A nanobody against the HD domain of Cas3

A tryptophan set in a surface loop, with a second tryptophan and a phenylalanine nearby, marks the site considered here. The target was the HD domain of the CRISPR-associated endonuclease/helicase Cas3 from Thermus thermophilus, and the binder was a 125-residue nanobody. All structures and outcomes described here were predicted by computation, and none was measured.

Target sequence: SGNPFHPLLAHMLDTAAVALAVLRMEPPRTRALYAEDWGLPEEGALAWAAALVGLHDLGKASPVFQAGWEEGKERVQRAGLPFGELLDWVAHGVFTELFLRRLLKEKGLPERAANDLAAALGAHHGFPANAEEKSRARRHLRTEDPLWKEARRWLLEEVFRRLGAPLPPSQGNGEARPEAVLRVMALASFADWV

Starting nanobody: QVQLVESGGGLVQAGGSLRLSCAASGSGSDFILMGWYRQAPGKQRELVAAIVGHRYTKYADSVKGRFTISRGNAKNTVYLQMNSLSVEDTAVYYCAAAYEGPSTSSITEGEFAYWGQGTQVTVSS

Predicted structure:
């Protein structure tokens, strides 16, 4: 394929697979909580949570991150993904939040749920982004070539497709329950640790 | 186990130059964050310079323009080129590293998981 992010996709799928294995080994009550959290049959809820966990590193599909490593930079350049103006470092978790806010909404999640999940997945290392960090990340995105967003959309869609993850139905005012978001955040932290 | 080993410290006259090196052993993965701290007697340990990947650098104001941090071609190596040294640069210099990049633009000590034992730099007048 012409997409330079096959290695990142493989890593994201590995992380998702670890998360899914962990979930399938949990007690029946814990697995039922995921089904309750998202209003999905149990198997679908586990696939949904695992897919989200697989996406926690989506921010690595950014010019800032890829420019920091010569091999990645060369691979991305060969694939025709242009680098814009590169400013100071921005942690990939900040980008993960910003990218998922938009992409989860595009996939069909209500705005509030997409924002909450994106924030949780971007901050799974315990360090939520502040306004200054988000502003710096947004400055990078202002001049980013659209091919980068297309590549990230491909990554997200492949993760969901490979896991067979369904989209949960809307609930109430379009918010995800706080405990549901926290369970995904905790799972992401654990899966990343392993 | 992961070990960071500094080298290149020593005695140098004011105005001189010195290059510190740090190499990791026991690590199978690349460190995203590497850096140098220093501690003078009776003072708090302070960041001198940090590098994320091979590109993104940060310097203490007191060393900007005089010191340069860089990564080596060898895996998990970092250098500090110190020029125009003054007696105020006398300190023990510590190499530090982490597998994760910094979570904020203000790189704090807590971001670093691994630390070297330090190398003495003494600047004589």
């Amino acid at each position: 394929s012409g997409n330079p992010f096959h290695p990142l996709l493989a890593h994201m799928l590995d992380t998702a697979a670890v998360a899914l294995a962990v979930l399938r080994m949990e007690p029946p009550r814990t697995r039922a909580l995921y089904a309750e959290d998202w209003g999905l049959p149990e198997e679908g809820a586990l696939a949904w949570a695992a897919a989200l966990v697989g996406l926690h590193d989506l921010g690595k599909a950014s010019p800032v991150f890829q420019a920091g490593w010569e091999e990645g930079k060369e691979r991305v350049q060969r694939a025709g993904l242009p680098f814009g103006e590169l400013l100071d470092w921005v942690a990939h978790g900040v980008f993960t939040e910003l990218f998922l806010r938009r992409l989860l909404k595009e996939k069909g999640l209500p705005e509030r749920a997409a924002n909450d999940l994106a924030a949780a997945l971007g901050a799974h290392h315990g360090f939520p982004a502040n306004a200054e960090e988000k502003s710096r990340a947004r400055r990078h995105l202002r001049t980013e070539d659209p091919l980068w967003k297309e590549a990230r959309r491909w990554l997200l869609e492949e993760v969901f497709r490979r896991l067979g993850a369904p989209l949960p139905p809307s609930q109430g005012n379009g918010e995800a329950r706080p405990e549901a978001v926290l369970r995904v955040m905790a799972l992401a932290s654990f899966a990343d640790w392993v | 186990q992961v070990q960071l080993v500094e080298s290149g410290g020593g005695l140098v006259q004011a105005g001189g130059s010195l290059r510190l090196s740090c190499a990791a052993s026991g690590s199978g993965s690349d460190f995203i964050l590497m850096g140098w701290y220093r501690q003078a007697p009776g003072k708090q340990r302070e960041l001198v310079a940090a590098i994320v990947g091979h590109r993104y650098t940060k310097y203490a104001d007191s060393v900007k323009g005089r010191f340069t941090i860089s990564r080596g071609n060898a895996k998990n190596t970092v250098y500090l080129q110190m020029n125009s040294l003054s007696v105020e640069d006398t300190a023990v210099y510590y190499c530090a590293a982490a597998y994760e990049g910094p979570s904020t633009s203000s790189i704090t000590e807590g971001e670093f998981a691994y630390w070297g034992q330090g190398t003495q730099v003494t600047v004589s007048s």

Numbering runs sequentially along each chain, with no antibody scheme, and every mutated residue belongs to the binder. In the starting model, the binder's three loops divided the site among them. CDR1 lay against target Phe65 and Trp69, CDR2 ran along the target backbone from Val64 to Gly68 and touched the loop tryptophan, Trp89, and CDR3 reached from there to target Glu133 and Arg136. This nanobody was the first working design, the name used here for the best design at each stage.

Trial 1 combined D30F, V52L and G53N. Asp30 had rested on target Trp69 and Val52 on Trp89, while Gly53 grazed Gly68 and Trp69. In predicted binding, the variant was far inferior to the working design. It could not be placed reliably on the target, so no contact explained the loss.

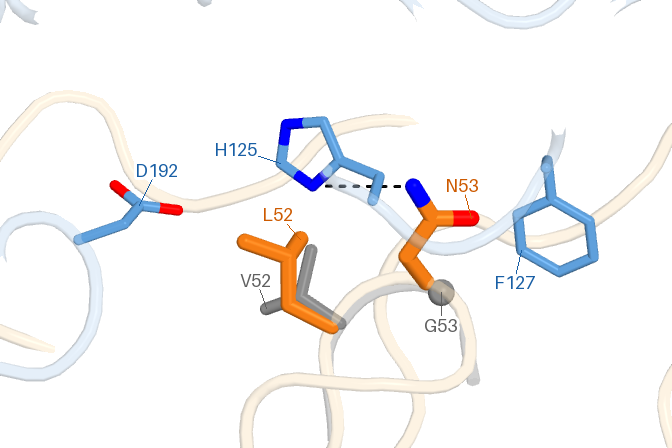
G53N and V52L, with the old binder laid onto the new pose, showing old side chains in gray, new ones in orange, and target His125, Phe127 and Asp192 in blue. Each close-up shows one of several predicted models, with close polar atoms joined by dashes; some don't hold up in repeat predictions, and the text doesn't count them.

Trial 2 made R55G, P102Y and S106R. Arg55 had lain against target Ala67 and Leu86, Pro102 had touched Trp89, and Ser106 had no lasting partner. These mutations greatly impaired modelled binding and left the pose uncertain. Adding a glycine and removing a proline may have loosened two loops at once.

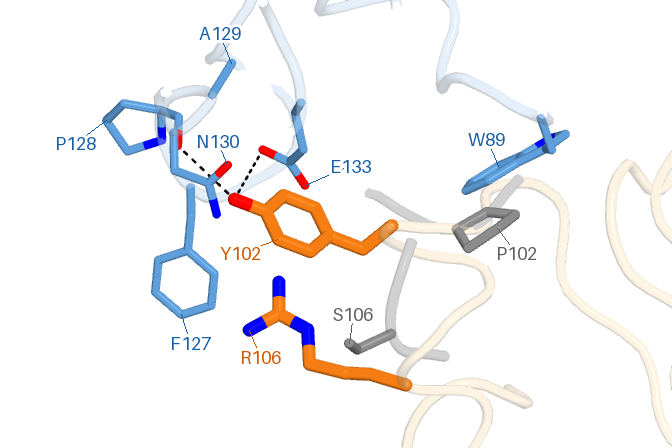
P102Y and S106R with target Trp89, Phe127, Pro128 and Glu133.

Trial 3 tested R55V alone. Besides touching target Ala67 and Leu86, the arginine had sat near the like charge of Lys73. Introducing valine decreased the predicted affinity, and no dependable pose emerged. Any relief from repulsion was apparently outweighed, perhaps because a short, branched side chain could not cover the same surface.

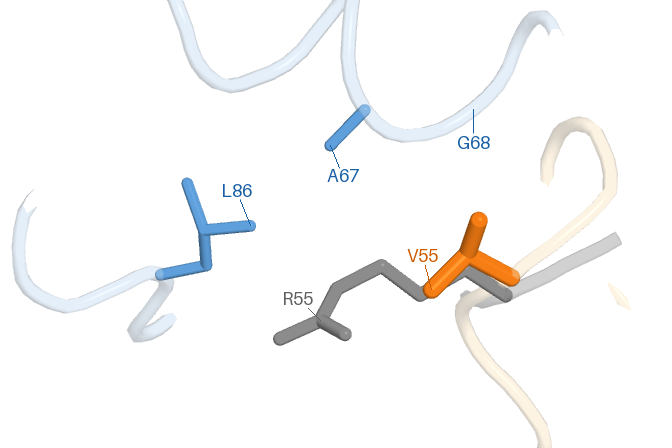
R55V with target Ala67, Gly68 and Leu86.

Trial 4 brought together I32P, V52I and P102Y. Ile32 had contacted target Phe65 and Trp69, and the other two residues Trp89. The variant's computed binding underperformed the working design. With its placement unresolved, the cost could not be traced to any one mutation.

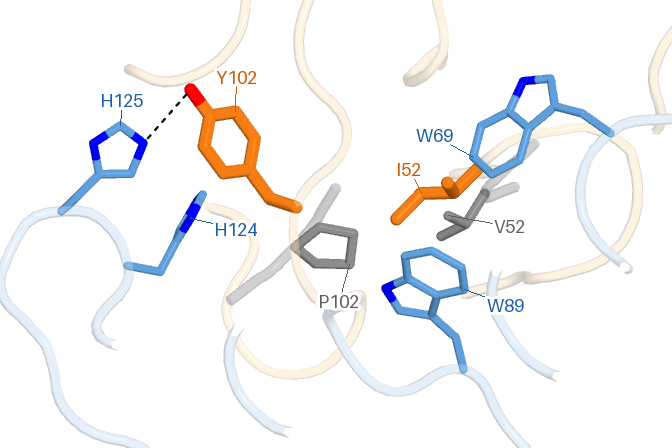
P102Y and V52I with target Trp69, Trp89, His124 and His125.

Trial 5 introduced V52K, E100N and S105K. Val52 had touched target Trp89, Glu100 had lain near the like charge of Asp192, and Ser105 had hydrogen-bonded to Arg136. Predicted binding was sharply down, with no settled pose. Lysine plausibly suited neither a nonpolar contact nor a position facing an arginine.

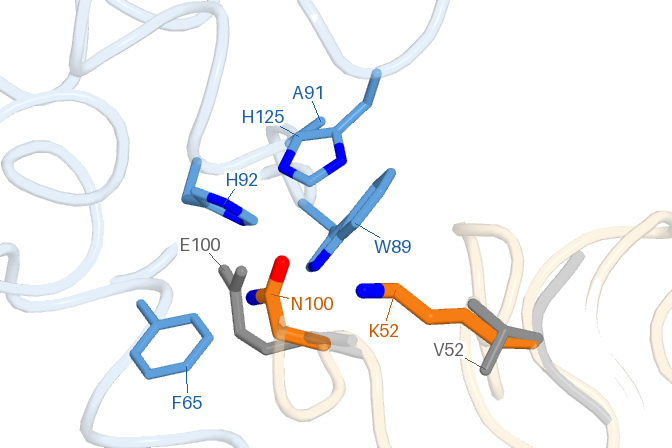
E100N and V52K with target Phe65, Trp89, His92 and His125, the old binder laid onto the new pose.

Trial 6 made the single mutation E111S, at a CDR3 residue with no regular target contact. In predicted binding it was superior, and the variant became the working design. Ser111 made no steady contact either, but the interface adjusted. Binder Ile32 left target Phe65 for Trp89, the backbone of binder Gly101 bonded to that tryptophan, and binder Ser103 met target Arg136, while packing on target Val64 and Leu86 lapsed. The benefit was presumably indirect, through loop shape or overall charge.

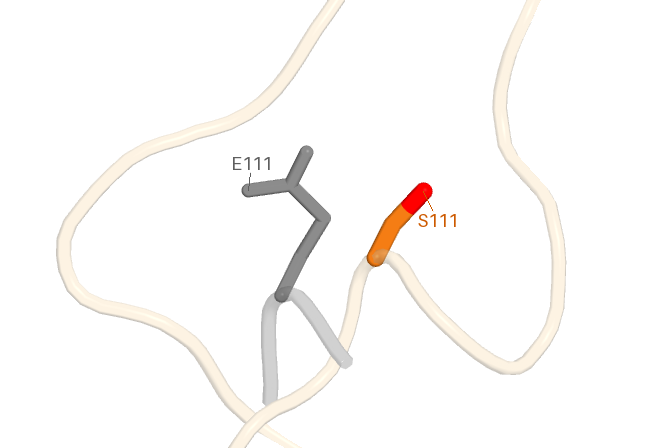
E111S, with no target residue close enough to be drawn.

Trial 7 combined I32K, T104Y and S105N. Ile32 now lay on target Trp89, while Thr104 hydrogen-bonded to Asp88 and Ser105 to Arg136. The mutations impaired modelled binding. Tyr104 lay against target Asp88 and Trp89, bonding to the latter's backbone, but the hydrogen bonds to Asp88 and Arg136 were gone. Lys32 touched target Phe65 and Trp69 close to Lys60, so repulsion may have added to the cost.

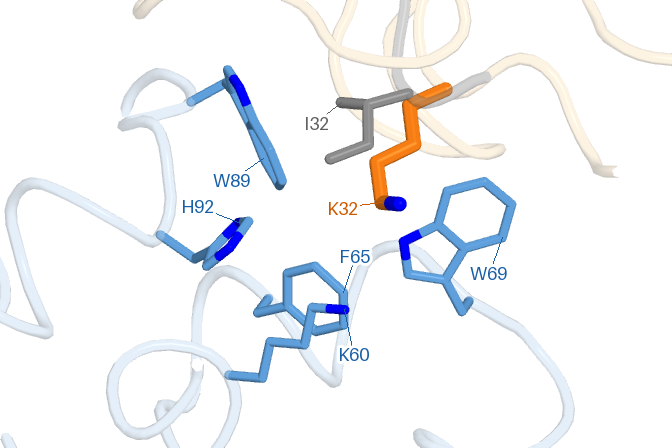
I32K with target Lys60, Phe65, Trp69 and Trp89.

Trial 8 made H54F, Y56M and S103D. His54 had paired its backbone with target Gly68 and touched Trp69. Tyr56 had bonded to the backbone of target Val64 while resting on Asp88 and Trp89, and Ser103 had touched target Arg136. Introducing the three greatly decreased the predicted affinity. No reliable pose remained, but methionine could not have supplied the tyrosine's hydroxyl or ring.

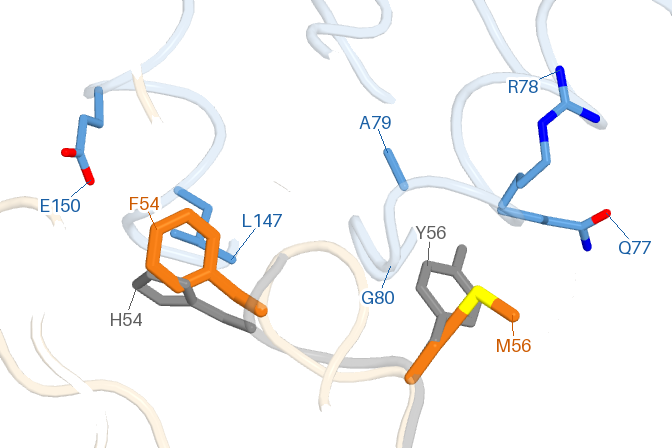
Y56M and H54F with target Gln77, Arg78, Leu147 and Glu150, the old binder laid onto the new pose.

Trial 9, with I32F, V52F and Y56M, replaced residues that all bordered target Trp89. The variant's computed binding fell far short of the working design, and its position was uncertain. Two phenyl rings may have crowded the tryptophan, though the missing tyrosine was an equally possible cause.

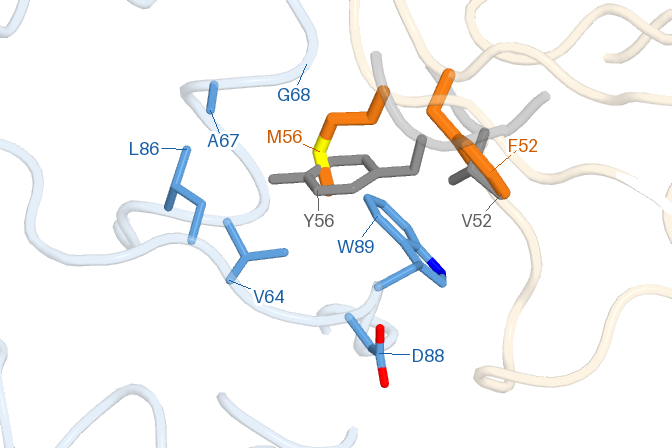
Y56M and V52F with target Val64, Asp88 and Trp89.

Trial 10 joined Y56M to G101W and S103R. Tyr56 had bridged target Val64, Asp88 and Trp89, the Gly101 backbone had bonded to Trp89, and Ser103 had touched Arg136. Predicted binding was far down, without a trustworthy pose. Loss of the tyrosine, bulk in place of glycine and one arginine facing another could each have contributed.

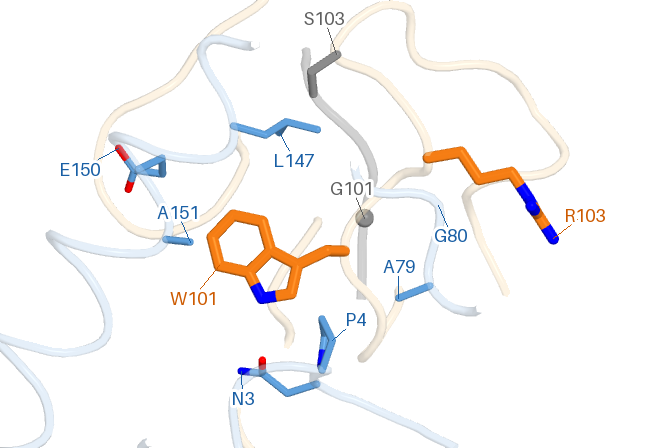
G101W and S103R with target Asn3, Pro4, Leu147 and Glu150, the old binder laid onto the new pose.

Trial 11 comprised V52L, P102E and S103N. Val52 had rested on target Trp89, which Pro102 now only brushed, and Ser103 on Arg136. In predicted binding the variant was inferior. Leu52 kept the tryptophan contact, and Glu102 scarcely reached it. Asn103 bonded to target Asp88 and the Trp89 backbone, and binder Glu100 to target His124, while binder Gly101 lost its bond. These contacts did not readily explain the decline.

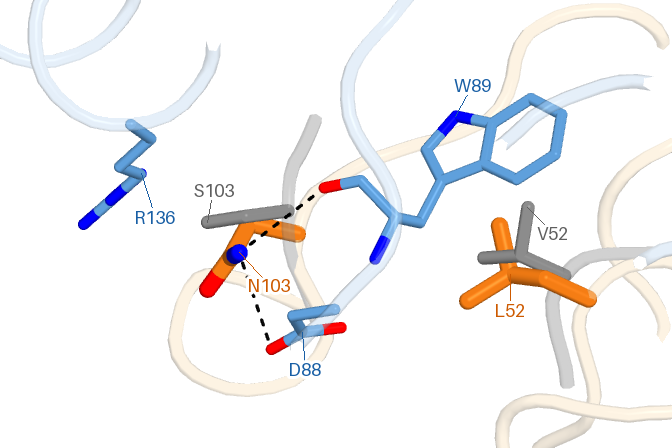
S103N and V52L with target Asp88, Trp89 and Arg136.

Trial 12 made D30R, G53M and T104R. Asp30 had by now only grazed target Trp69, Gly53 had skimmed Gly68 and Trp69, and Thr104 had bonded to Asp88. The mutations greatly improved modelled binding and were carried forward. Met53 settled among target Phe65, Gly68, Trp69 and Trp89, where its flexible, nonpolar side chain probably filled space that glycine had left empty. Arg30 lay on target Trp69 and formed a salt bridge with Glu71, and Arg104 formed another with target Glu133. Binder Pro102 took over the backbone bond to target Trp89. This trial alone could not apportion the credit.

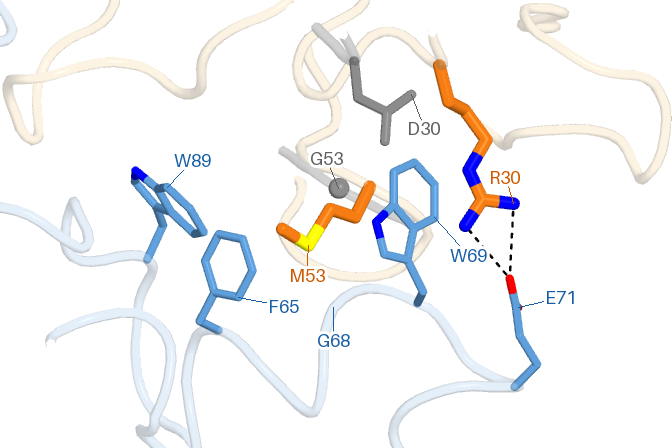
G53M and D30R with target Phe65, Gly68, Trp69, Glu71 and Trp89.

Trial 13 tested R30S, replacing the arginine that met target Trp69 and Glu71. Introducing serine probably decreased the predicted affinity. Ser30 made no salt bridge and hardly reached the tryptophan, which suggested that arginine's length and charge were both useful. The arginine stayed.

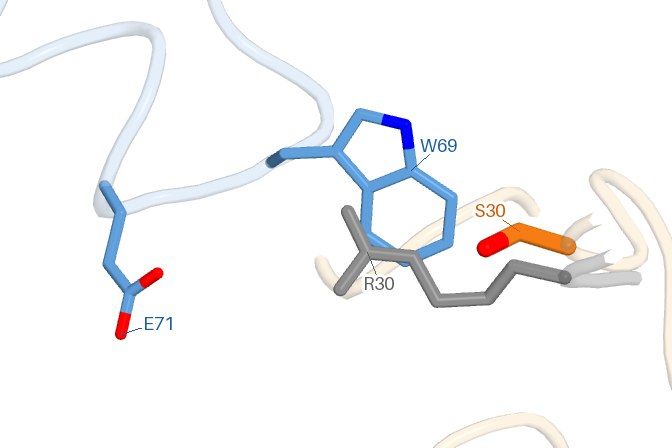
R30S with target Trp69 and Glu71.

Trial 14 tested H54D. His54 had bonded to the backbone of target Gly68 and Glu70 and leaned on Trp69 and Glu70. The variant's computed binding paralleled the working design, which was retained. Asp54 kept both hydrogen bonds and the tryptophan contact despite the like charge of target Glu71 nearby. The bonds to the target backbone seemed to matter more than the histidine ring.

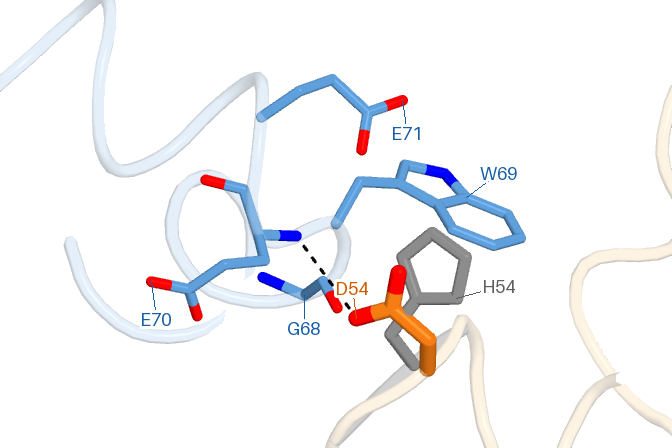
H54D with target Gly68, Trp69, Glu70 and Glu71.

Trial 15 combined V52I, G101P and P102R. Val52 and Pro102 had rested on target Trp89, the proline also bonding through its backbone, while Gly101 only brushed it. Predicted binding was about flat, and the variant was set aside. Ile52 held the tryptophan, but Pro101 and Arg102 made only glancing contacts around target His125. Binder Glu100 gained target Lys60 and His124 as partners while the links to Glu133 and Arg136 were lost, so gains and losses may have cancelled.

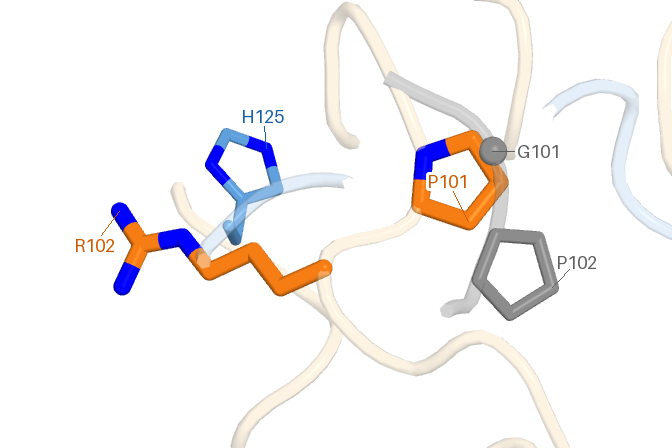
P102R and G101P with target His125, the old binder laid onto the new pose.

Trial 16 grouped V52I, H54D and G101P. Val52 had touched target Trp89, Gly101 had grazed it, and His54 had followed Gly68 to Glu70. In predicted binding the variant was superior, and it became the working design. Ile52 and Asp54 kept the main contacts of their predecessors, and Pro101 now lay against target Phe65 and Trp89. Binder Arg55 and Tyr56 closed on target Gly68, though binder Pro102 lost its backbone bond. Consecutive prolines may have steadied CDR3 against the aromatic residues, but no single mutation could be credited.

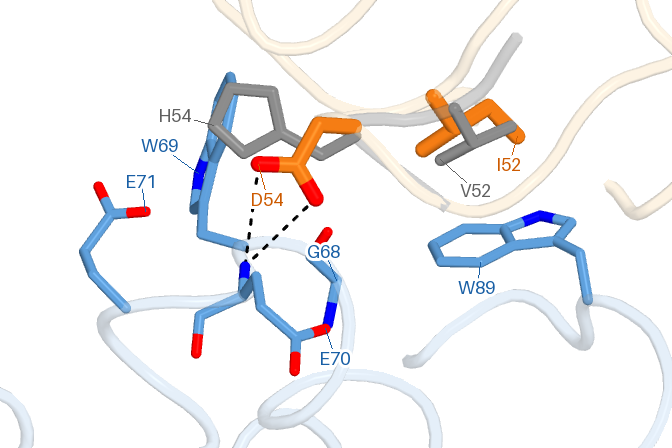
H54D and V52I with target Gly68, Trp69, Glu70, Glu71 and Trp89.

Trial 17 made the reversion M53G, at the residue lying among target Phe65, Gly68, Trp69 and Trp89. It impaired modelled binding. Glycine merely skimmed Gly68 and Trp69, binder Pro101 lost target Phe65, and binder Tyr56 lost target Asp88. This isolated a contribution from the methionine, most likely that of filling the space between the aromatic rings.

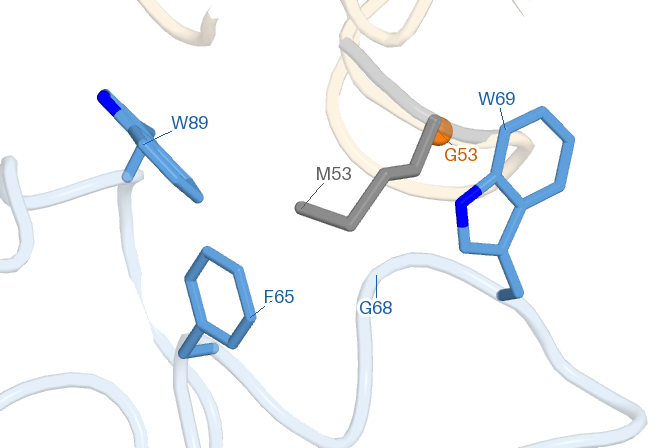
M53G with target Phe65, Gly68, Trp69 and Trp89.

Trial 18 combined M53G with P102Y and R104T. Met53 had occupied the aromatic cluster, Pro102 had touched target Trp89, and Arg104 had paired with Glu133. The variant's computed binding greatly underperformed the working design. The pose shifted, with Tyr102 on target His125 and Thr104 bonding to Glu133 and Arg136, while binder Arg55 lost its bonds to target Ala67 and Gly68. New CDR3 contacts apparently could not make up for those lost by CDR2.

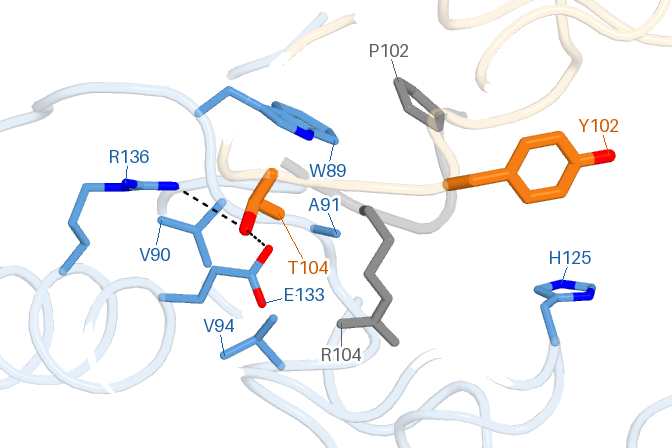
R104T and P102Y with target Val90, Ala91, His125, Glu133 and Arg136.

Trial 19 made Y56V, S103Y and S105N. Tyr56 had bonded to target Val64 and touched Gly68, Asp88 and Trp89. Ser103 had met target His124, and Ser105 had bonded to Glu133 and Arg136. Introducing these mutations greatly decreased the predicted affinity and left no credible pose, possibly because hydrogen bonds in two loops were disturbed together.

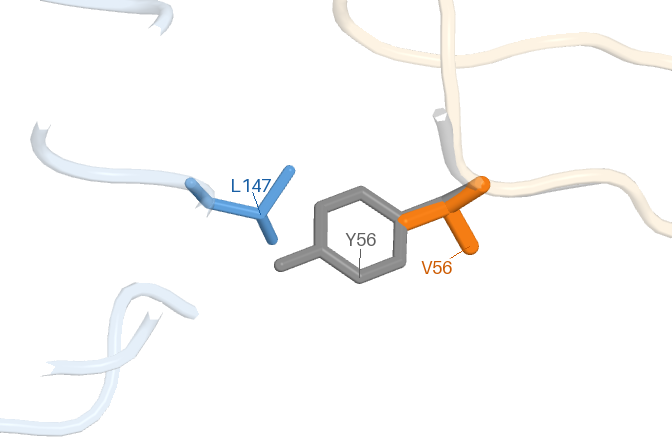
Y56V with target Leu147, the old binder laid onto the new pose.

The best design overall came from trial 16 and carried D30R, V52I, G53M, H54D, G101P, T104R and E111S. It was predicted to bind far better than the starting nanobody, and its interface was modelled with confidence.

Final nanobody: QVQLVESGGGLVQAGGSLRLSCAASGSGSRFILMGWYRQAPGKQRELVAAIIMDRYTKYADSVKGRFTISRGNAKNTVYLQMNSLSVEDTAVYYCAAAYEPPSRSSITEGSFAYWGQGTQVTVSS

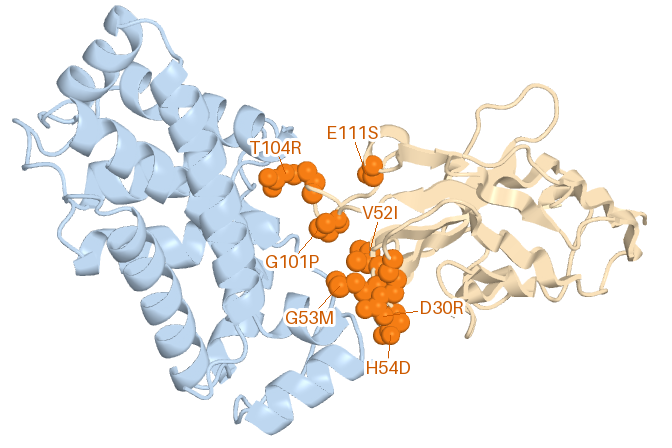
The whole final complex, with the target pale blue, the binder pale orange and the side chains that differ from the start as orange spheres.

The predictions favored a binder that covered target Phe65, Trp69 and Trp89 with nonpolar side chains. Methionine at binder position 53 had the clearest support, accompanied by valine or isoleucine at 52 and prolines at 101 and 102. Beside these, CDR2 hydrogen-bonded to the target backbone. Position 54 accepted histidine or aspartate, position 55 preferred arginine to valine, and every variant lacking Tyr56 fared far worse, although each also carried other mutations.

Around this center, the predictions favored arginines at binder positions 30 and 104, facing target Glu71 and Glu133, though the first was only probably beneficial and the second was never tested alone. They also favored serine over glutamate at binder position 111, and designs that kept Ser105 opposite target Glu133 and Arg136. They argued against stripping the side chain from position 53 and, on the weaker evidence of combined mutations, against lysine at 32 or 52, large aromatic residues at 52, 101 or 102, and any exchange of CDR2's contacts for new ones in CDR3.